The target is an acyl carrier protein from Pseudomonadota, a member of the family of small helical proteins that carry growing acyl chains between enzymes. The site takes in the start of its first helix, an acidic helix end with the loop that follows, and the last helix with its short tail. The binder is a nanobody of 121 residues, numbered sequentially along the chain rather than by an antibody scheme. All the structures and binding effects here come from computation, and none has been measured.

Target sequence: MSTTETLVRDFIATTFPSEDGSDHPADASLLEGGVIDSIGVLTLVTWIEEAFGFTVEDEDVLPENLDSIASIVAYIDRKQYEAGQAA

Starting nanobody: QVQLQESGGGLVQPGGSLRLSCAASGRIPSNSQLSWFRQAPGKEREFVAVAVLINGRIFYADSVQGRFTVSRDDAKNTVYLQMNSLKPEDTAVYYCAIKNGIVRRGGKTYWGQGTQVTVSA

Co-folded model of the target and the binder:
């Protein structure tokens, strides 16, 4: 498990705790699984910006970027690569 | 505020190696990114590598992938660029930069003064 995935999982577990304490499959929908709601997405976006040091643009707030742990990890990696290239 | 000091540049033959250092002063927040860029005479500055501090991810430009390696010494607040199998095309002034946060929250990019690397027969 990558460091980024560990950080994301720790954030979700702390911020959106489940009653049974079960792990979430990395590819499972966080919205359809009831793990987060639409307000929770805003909390997630704010956390991503503060923890990883890049801006989440409005057009990036999409299910393909944010609706699973795997998507969030891939989105973070992509954005950090892009941010690093900016002079 | 962060100040950056590069060192370790010099003259080396093709196929040789150099290790550059980027020493940072002051506290570096965990959400910072430290990048290496280079600029050859008459060319635009180009990306070389980025190290992301919070998760330890390191990304490289295609032109240096497999030849250059970034590493960190957190106790010394220093990032290194190990450059192996150097080519004349790697000749440039190498700069380190740190992006400290995001712009809309007061984040800034800080640059070092650069260190010259010359690869020639």
């Amino acid at each position: 498990m990558s460091t980024t995935e560990t950080l994301v999982r720790d954030f979700i577990a702390t911020t959106f705790p489940s009653e049974d304490g079960s792990d979430h499959p990395a590819d499972a929908s966080l919205l359809e699984g009831g793990v987060i709601d639409s307000i929770g997405v805003l909390t997630l976006v704010t956390w991503i910006e503060e923890a990883f040091g890049f801006t989440v643009e409005d057009e990036d707030v999409l299910p393909e970027n944010l609706d699973s742990i795997a998507s969030i990890v891939a989105y973070i990696d992509r954005k950090q690569y892009e941010a690093g290239q900016a002079a | 505020q962060v100040q950056l000091q590069e060192s370790g540049g010099g003259l080396v033959q093709p196929g040789g190696s150099l290790r550059l250092s980027c020493a940072a002063s002051g506290r570096i927040p965990s959400n910072s990114q430290l990048s290496w860029f280079r600029q050859a005479p008459g060319k635009e500055r180009e990306f070389v590598a980025v190290a992301v501090l919070i998760n330890g991810r390191i990304f490289y430009a295609d032109s240096v992938q497999g030849r250059f390696t970034v590493s960190r010494d957190d106790a010394k607040n220093t990032v290194y660029l190990q450059m192996n199998s150097l080519k004349p095309e790697d000749t440039a002034v190498y700069y380190c930069a740190i992006k400290n946060g995001i712009v809309r929250r007061g984040g800034k990019t800080y640059w070092g003064q650069g260190t010259q690397v010359t690869v020639s027969a």

In the starting model, the nanobody's CDR2 lies across the target's Thr3, Thr4, Phe52, Asp77, Gln80 and Tyr81. CDR3 covers the target's Glu49, Glu50 and the loop from Gly53 to Thr55, and CDR1 hydrogen bonds to the backbone at Glu50 and Gly84. The binder's framework residues Phe37, Phe47 and Trp111 cradle the end of the target chain, Gly84 to Ala87. Every swap is in the nanobody, and each mutant is compared with the working design, meaning the best one so far.

The first mutant is Asn31Ile + Gly101Ser, and predicted affinity falls steeply. Asn31, in CDR1, hydrogen bonds to the backbone of the target's Glu50 and rests against Gly53, while Gly101, in CDR3, only grazes Gly53. An isoleucine side chain cannot make that bond, and serine restricts a loop backbone more than glycine does. The mutant has no reliable placement on the target, so there are no new contacts to inspect, and either swap could be responsible.

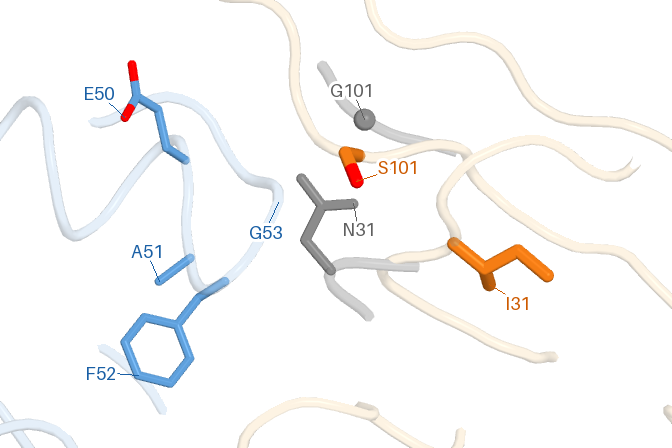
Asn31Ile + Gly101Ser overlaid on the earlier pose near the target's Glu50, Phe52 and Gly53, with old side chains in gray, new ones in orange and target residues in blue. In every panel, a dashed line is a polar contact in that particular model; the text goes by what most predictions agree on, which may be fewer bonds.

Asn55Glu + Arg57Tyr, both in CDR2, is predicted to bind far more weakly. Asn55 sits against the target's Thr3 and hydrogen bonds to Thr4 and Gln80, and Arg57 forms a salt bridge with Asp77. Together the swaps remove a positive charge and add a negative one facing an acidic protein, which may be why the model no longer settles on a complex.

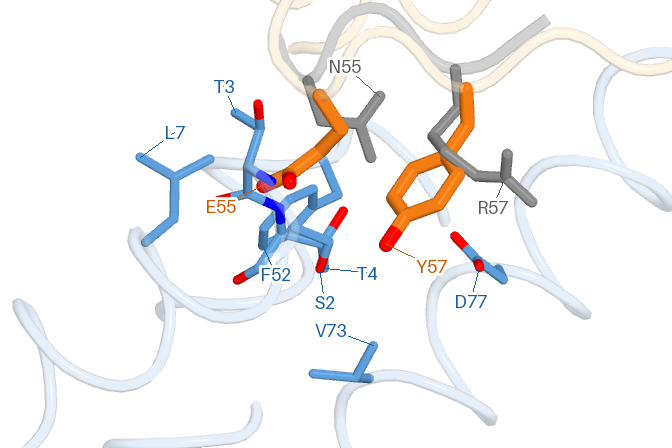
Asn55Glu + Arg57Tyr, superimposed on the earlier pose, beside the target's Thr3, Thr4 and Asp77.

With Phe59Glu + Arg105Gln, the predicted effect is strongly negative. Phe59, in CDR2, lies over the target's Asp77, Gln80 and Tyr81, so glutamate would replace a broad ring with a carboxylate next to another acid. Arg105, in CDR3, pairs with the target's Glu49 and Glu50, and neutral glutamine cannot form salt bridges. No dependable pose remains, and both changes are plausible causes.

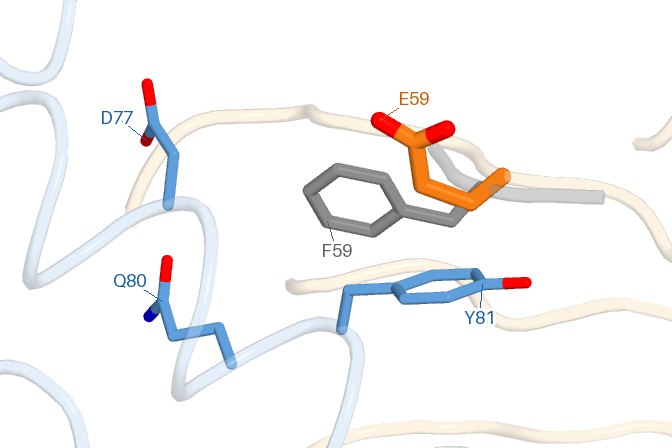
Phe59Glu and the target's Asp77, Gln80 and Tyr81.

For Arg57Asn + Gly101Leu, predicted binding is reduced, although the complex holds together. Asn57 still reaches the target's Asp77, but through a hydrogen bond in place of the salt bridge. Leu101 now presses on the target's Gly53, and the binder's neighbouring Ile102 loses its hold on Glu49, Gly53 and Phe54. My reading is that the leucine gains a little contact by displacing a more useful residue, though the lost charge pair could matter as much.

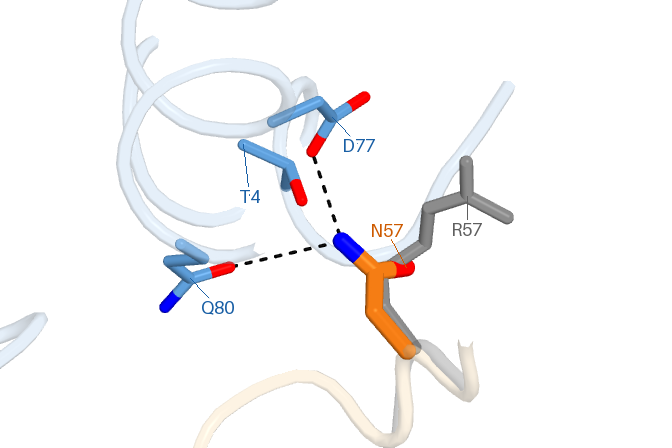
Arg57Asn with the target's Thr4, Asp77 and Gln80.

Ser35Gly + Arg105Leu comes next, and predicted affinity drops sharply. Ser35, in CDR1, hydrogen bonds to the backbone of the target's Gly84, and glycine has no hydroxyl to offer. Leucine at 105 would present a hydrocarbon to Glu49 and Glu50 where arginine offers a complementary charge. The mutant finds no convincing position, and this pair alone cannot say which loss counts for more.

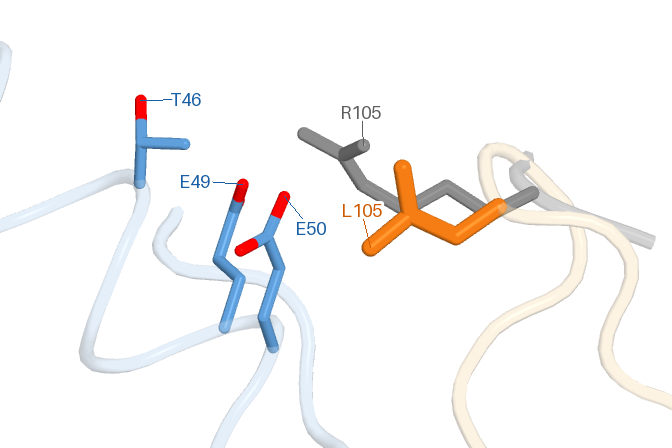
Arg105Leu facing the target's Thr46, Glu49 and Glu50.

Ser35Met + Arg104Gln also has a large negative predicted effect. Methionine exchanges the small hydroxyl beside the target's Gly84 for a long nonpolar chain that may not fit there. Arg104, in CDR3, leans on the target's Thr55, and glutamine shortens it and removes a positive charge near the acidic patch. With the docking now uncertain, both explanations remain conjecture.

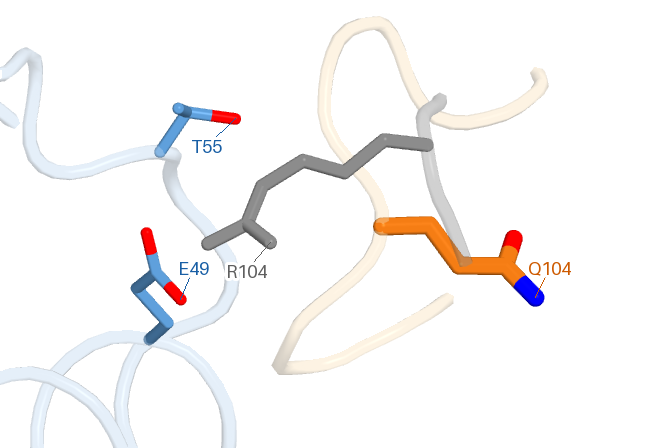
Arg104Gln placed on the earlier pose, near the target's Glu49 and Thr55.

Predicted binding is reduced for Ile102Leu + Arg104Ser, with the nanobody still docked. Leu102 keeps isoleucine's contacts with the target's Glu49 and Phe54 but misses Gly53, and Ser104 gives up Thr55 without finding a steady partner. Farther away, the binder's Phe37 slips off Gln85. The two leucine isomers differ only in branching, so shape may matter against this loop, but the shortening at 104 could equally account for the result.

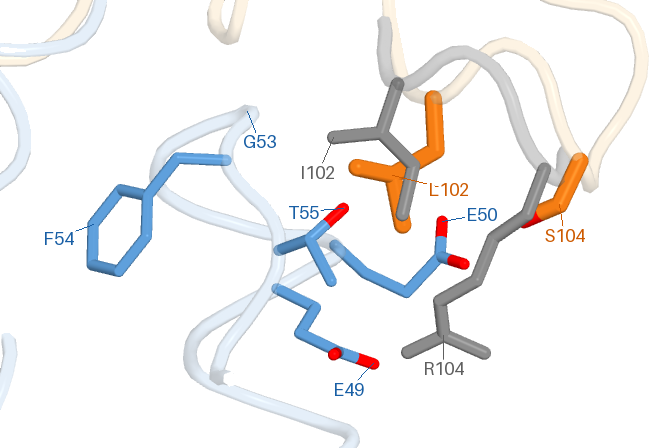
Ile102Leu + Arg104Ser against the target's Glu49, Gly53, Phe54 and Thr55.

The mutant Arg104Tyr + Arg105Val is predicted to bind much more weakly. It takes both arginines out of CDR3, the one resting on the target's Thr55 and the one bridging to Glu49 and Glu50. Tyrosine and valine can supply surface but no charge, and no clear binding mode emerges. I suspect this acidic patch needs a positive partner.

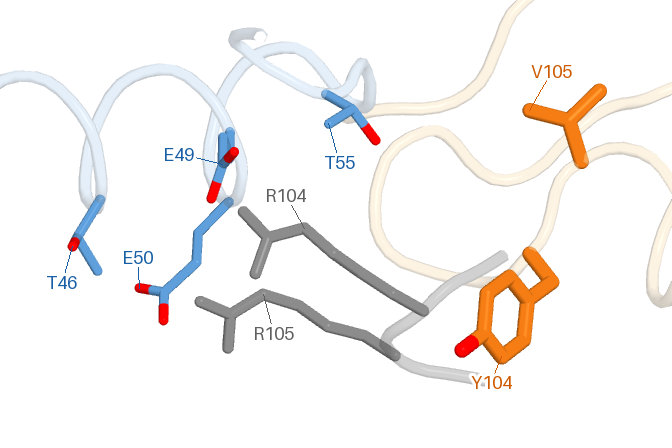
Arg104Tyr + Arg105Val overlaid on the earlier pose, with the target's Glu49, Glu50 and Thr55.

With Gln33Lys + Phe59His, predicted affinity falls a long way. Gln33, in CDR1, hydrogen bonds to the backbone of the target's Gly84; lysine could donate such a bond too, but would bring a charge to an uncharged spot. Histidine keeps a ring at 59, though a smaller, more polar one to lay over Gln80 and Tyr81. The model cannot place this mutant reliably, so adding positive charge somewhere in the interface does not appear sufficient in itself.

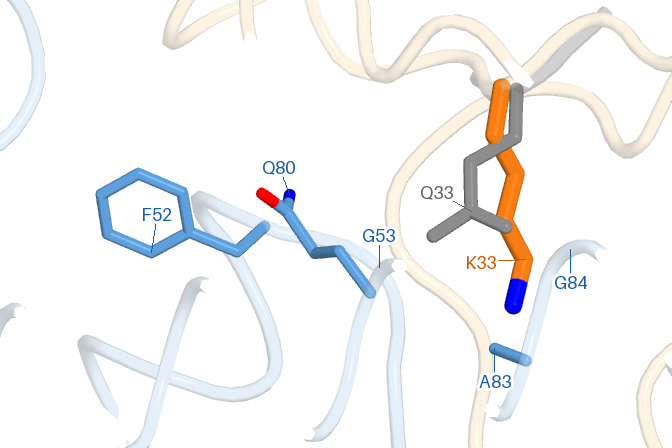
Gln33Lys, set on the earlier pose, among the target's Gly53, Gln80, Ala83 and Gly84.

For Ser35Gly + Val52Tyr, predicted binding is improved. Val52, in CDR2, touches only the target's Gln80, whereas Tyr52 stretches along both Gln80 and Gly84 and hydrogen bonds to their backbones. A helix surface at a glycine has no side chain in the way, which probably suits a flat ring with a polar tip. Gly35 makes no lasting contact, and the binder also loses the bond from Lys99 to Ala83 and the touch of Phe37 on Gln85. In return, its Asn31 reaches Ala51, Gln33 bonds to the backbone of Gly53, and Arg57 lies closer against Asp77.

The tyrosine looks like the main contributor, but the glycine may help by making room, and the two are not separated. Since Gly35 is tolerated here, Arg105Leu becomes the likelier culprit in the earlier mutant that shared it. Both swaps go into the working design.

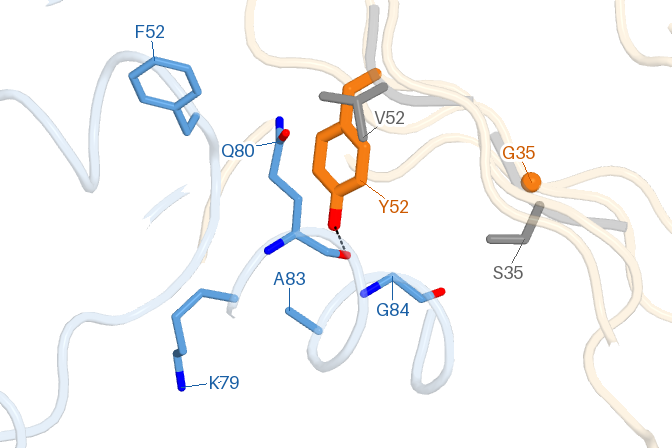
Val52Tyr + Ser35Gly with the target's Phe52, Gln80, Ala83 and Gly84.

On this background, Tyr52Gly + Arg105Ser has a heavily negative predicted effect. Glycine removes the whole ring and its hydrogen bonds to the target's Gln80 and Gly84. Serine is short and neutral where the arginine now runs along Thr46 as well as pairing with Glu49 and Glu50. Separate parts of the interface are stripped at once, and no well-defined complex is left.

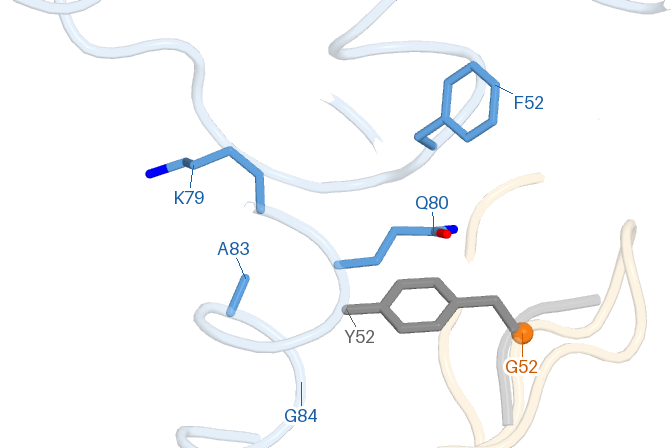
Tyr52Gly superimposed on the earlier pose, next to the target's Gln80, Ala83 and Gly84.

At the same positions, Tyr52Trp + Arg105Lys is predicted to bind more tightly. Trp52 keeps the contacts with the target's Gln80 and Gly84 and the hydrogen bond to the Gln80 backbone. It gives up the bond to Gly84 but extends to Phe54 and Ala83, spanning the loop and the last helix. Lys105 retains a salt bridge with Glu50 while letting go of Glu49 and Thr46. The recently gained contacts of the binder's Asn31 with Ala51, Gln33 with Gly53 and Arg57 against Asp77 fade, although that arginine's salt bridge survives.

I would infer that the larger ring buries more nonpolar surface while lysine preserves the charge that matters, but neither swap is tested alone. The working design now carries Gly35, Trp52 and Lys105.

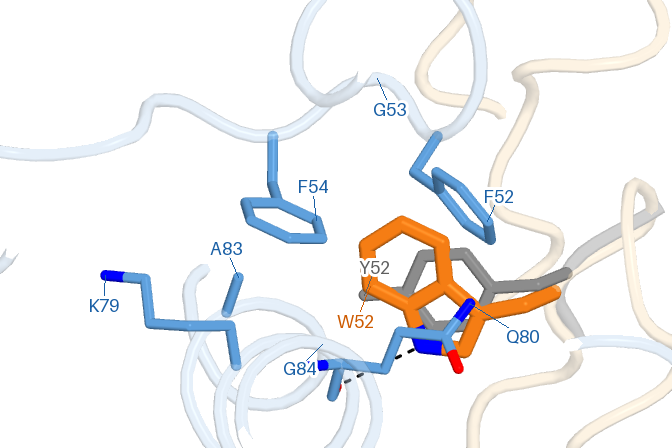
Tyr52Trp among the target's Phe54, Gln80, Ala83 and Gly84.

Predicted affinity falls markedly with Asn55Asp + Gly101Ile. Asn55 now nestles against the target's Thr3 and Phe52 while still bonding to Thr4 and Gln80. Aspartate has nearly the same shape, but is charged and cannot donate a side-chain hydrogen bond. Isoleucine puts a branched side chain on the CDR3 backbone next to the target's Gly53. Either might explain why the pose becomes unreliable.

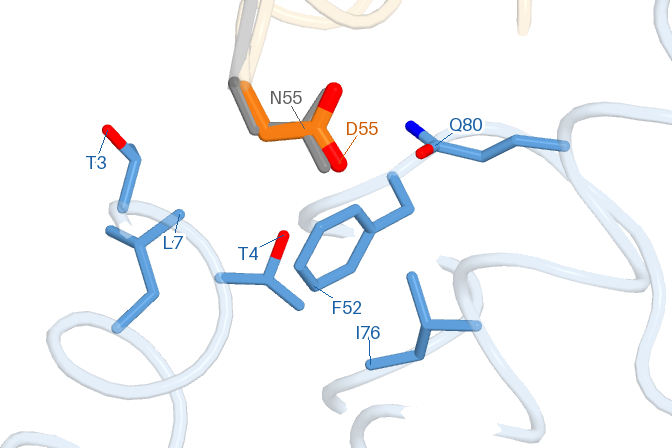
Asn55Asp laid over the earlier pose, with the target's Thr3, Thr4, Phe52 and Gln80.

Asn55Tyr + Gly101Ile is likewise predicted to bind far more weakly, again without a settled pose. Tyrosine avoids the negative charge but is much bulkier than the amide that fits between the target's Thr4 and Gln80. Because Ile101 is common to this mutant and the previous one, it could be behind both results, and they say little about position 55 by itself.

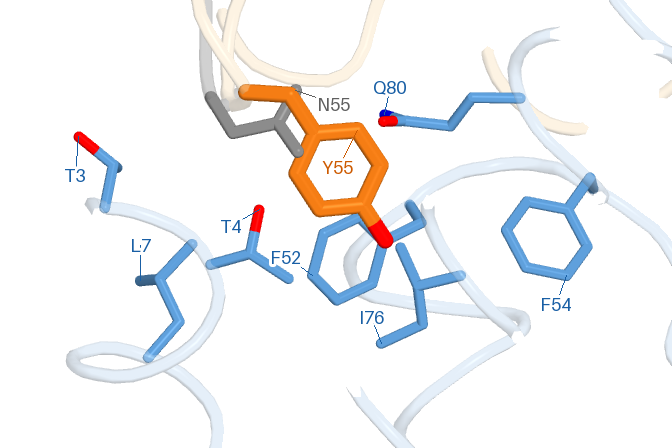
Asn55Tyr on the earlier pose, surrounded by the target's Thr3, Thr4, Phe52 and Gln80.

With Phe59Leu + Gly101Gln, predicted binding is greatly reduced and the docking is lost. Leucine stays hydrophobic but lacks the flat face that Phe59 lays on the target's Gln80 and Tyr81. Glutamine adds a side chain where glycine just brushes Gly53. Small, large, polar and nonpolar replacements at 101 have all accompanied losses, which suggests that the loop relies on glycine's backbone freedom, though each came with a second swap.

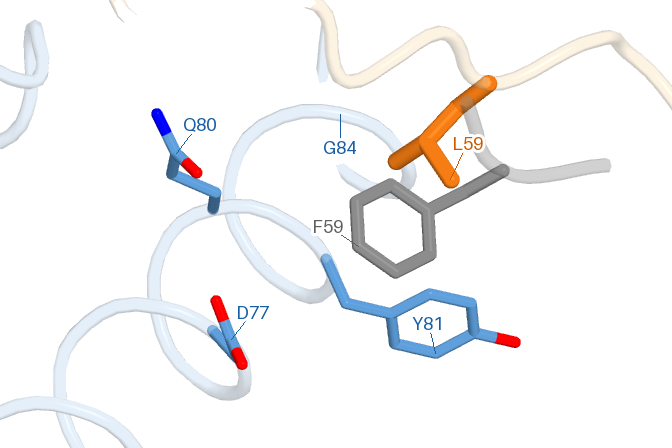
Phe59Leu beside the target's Asp77, Gln80 and Tyr81.

For Ile54Ser + Phe59Leu, the predicted effect is large and negative. Ile54, in CDR2, covers the target's Phe52, and serine would leave much of that ring exposed, while Leu59 again offers less surface to Gln80 and Tyr81. No trustworthy placement results. The recurrence of Leu59 casts suspicion on it without clearing Ser54.

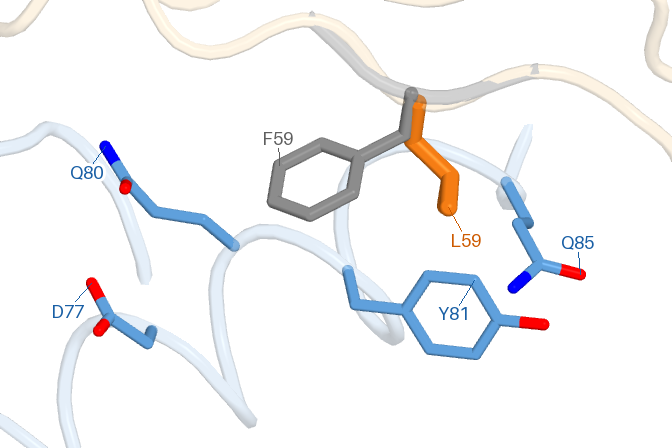
Phe59Leu overlaid on the earlier pose, with the target's Gln80, Tyr81 and Gln85.

The best design is therefore the starting nanobody with Ser35Gly + Val52Trp + Arg105Lys. It is predicted to bind much more tightly than the start, and its interface is modelled with confidence. In that model the binder's Arg104 forms a salt bridge with Glu49, so both target glutamates still have a partner.

Final nanobody: QVQLQESGGGLVQPGGSLRLSCAASGRIPSNSQLGWFRQAPGKEREFVAVAWLINGRIFYADSVQGRFTVSRDDAKNTVYLQMNSLKPEDTAVYYCAIKNGIVRKGGKTYWGQGTQVTVSA

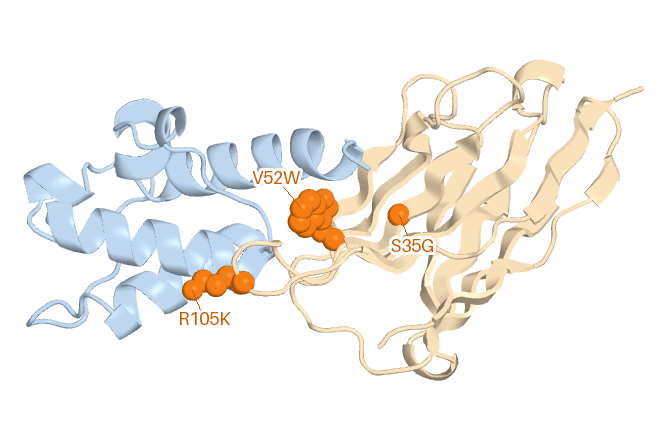
The whole final complex, with the target in pale blue, the binder in pale orange and the side chains that differ from the start as orange spheres.

The predictions favor a large aromatic residue at binder position 52, lying on the target's Gln80 and Gly84 and bonding to the backbone there. The best version has tryptophan, which also reaches Phe54 and Ala83, together with glycine at 35. They favor positive side chains opposite the target's acids: lysine or arginine at 105 for Glu50, and arginine at 104 and 57 for Glu49 and Asp77. Around these, they support keeping Phe59 on Gln80 and Tyr81, Ile54 on Phe52, Ile102 on the Gly53 loop, the neutral hydrogen-bonding amides of Asn31 and Asn55, and the framework aromatics around the target's tail.

Since every mutant carries a pair of swaps, these preferences are inferences from combinations. On that footing, the predictions argue against neutralizing position 105, putting acids at 55 or 59, shrinking the nonpolar side chains at 52, 54 or 59, and adding a side chain at 101.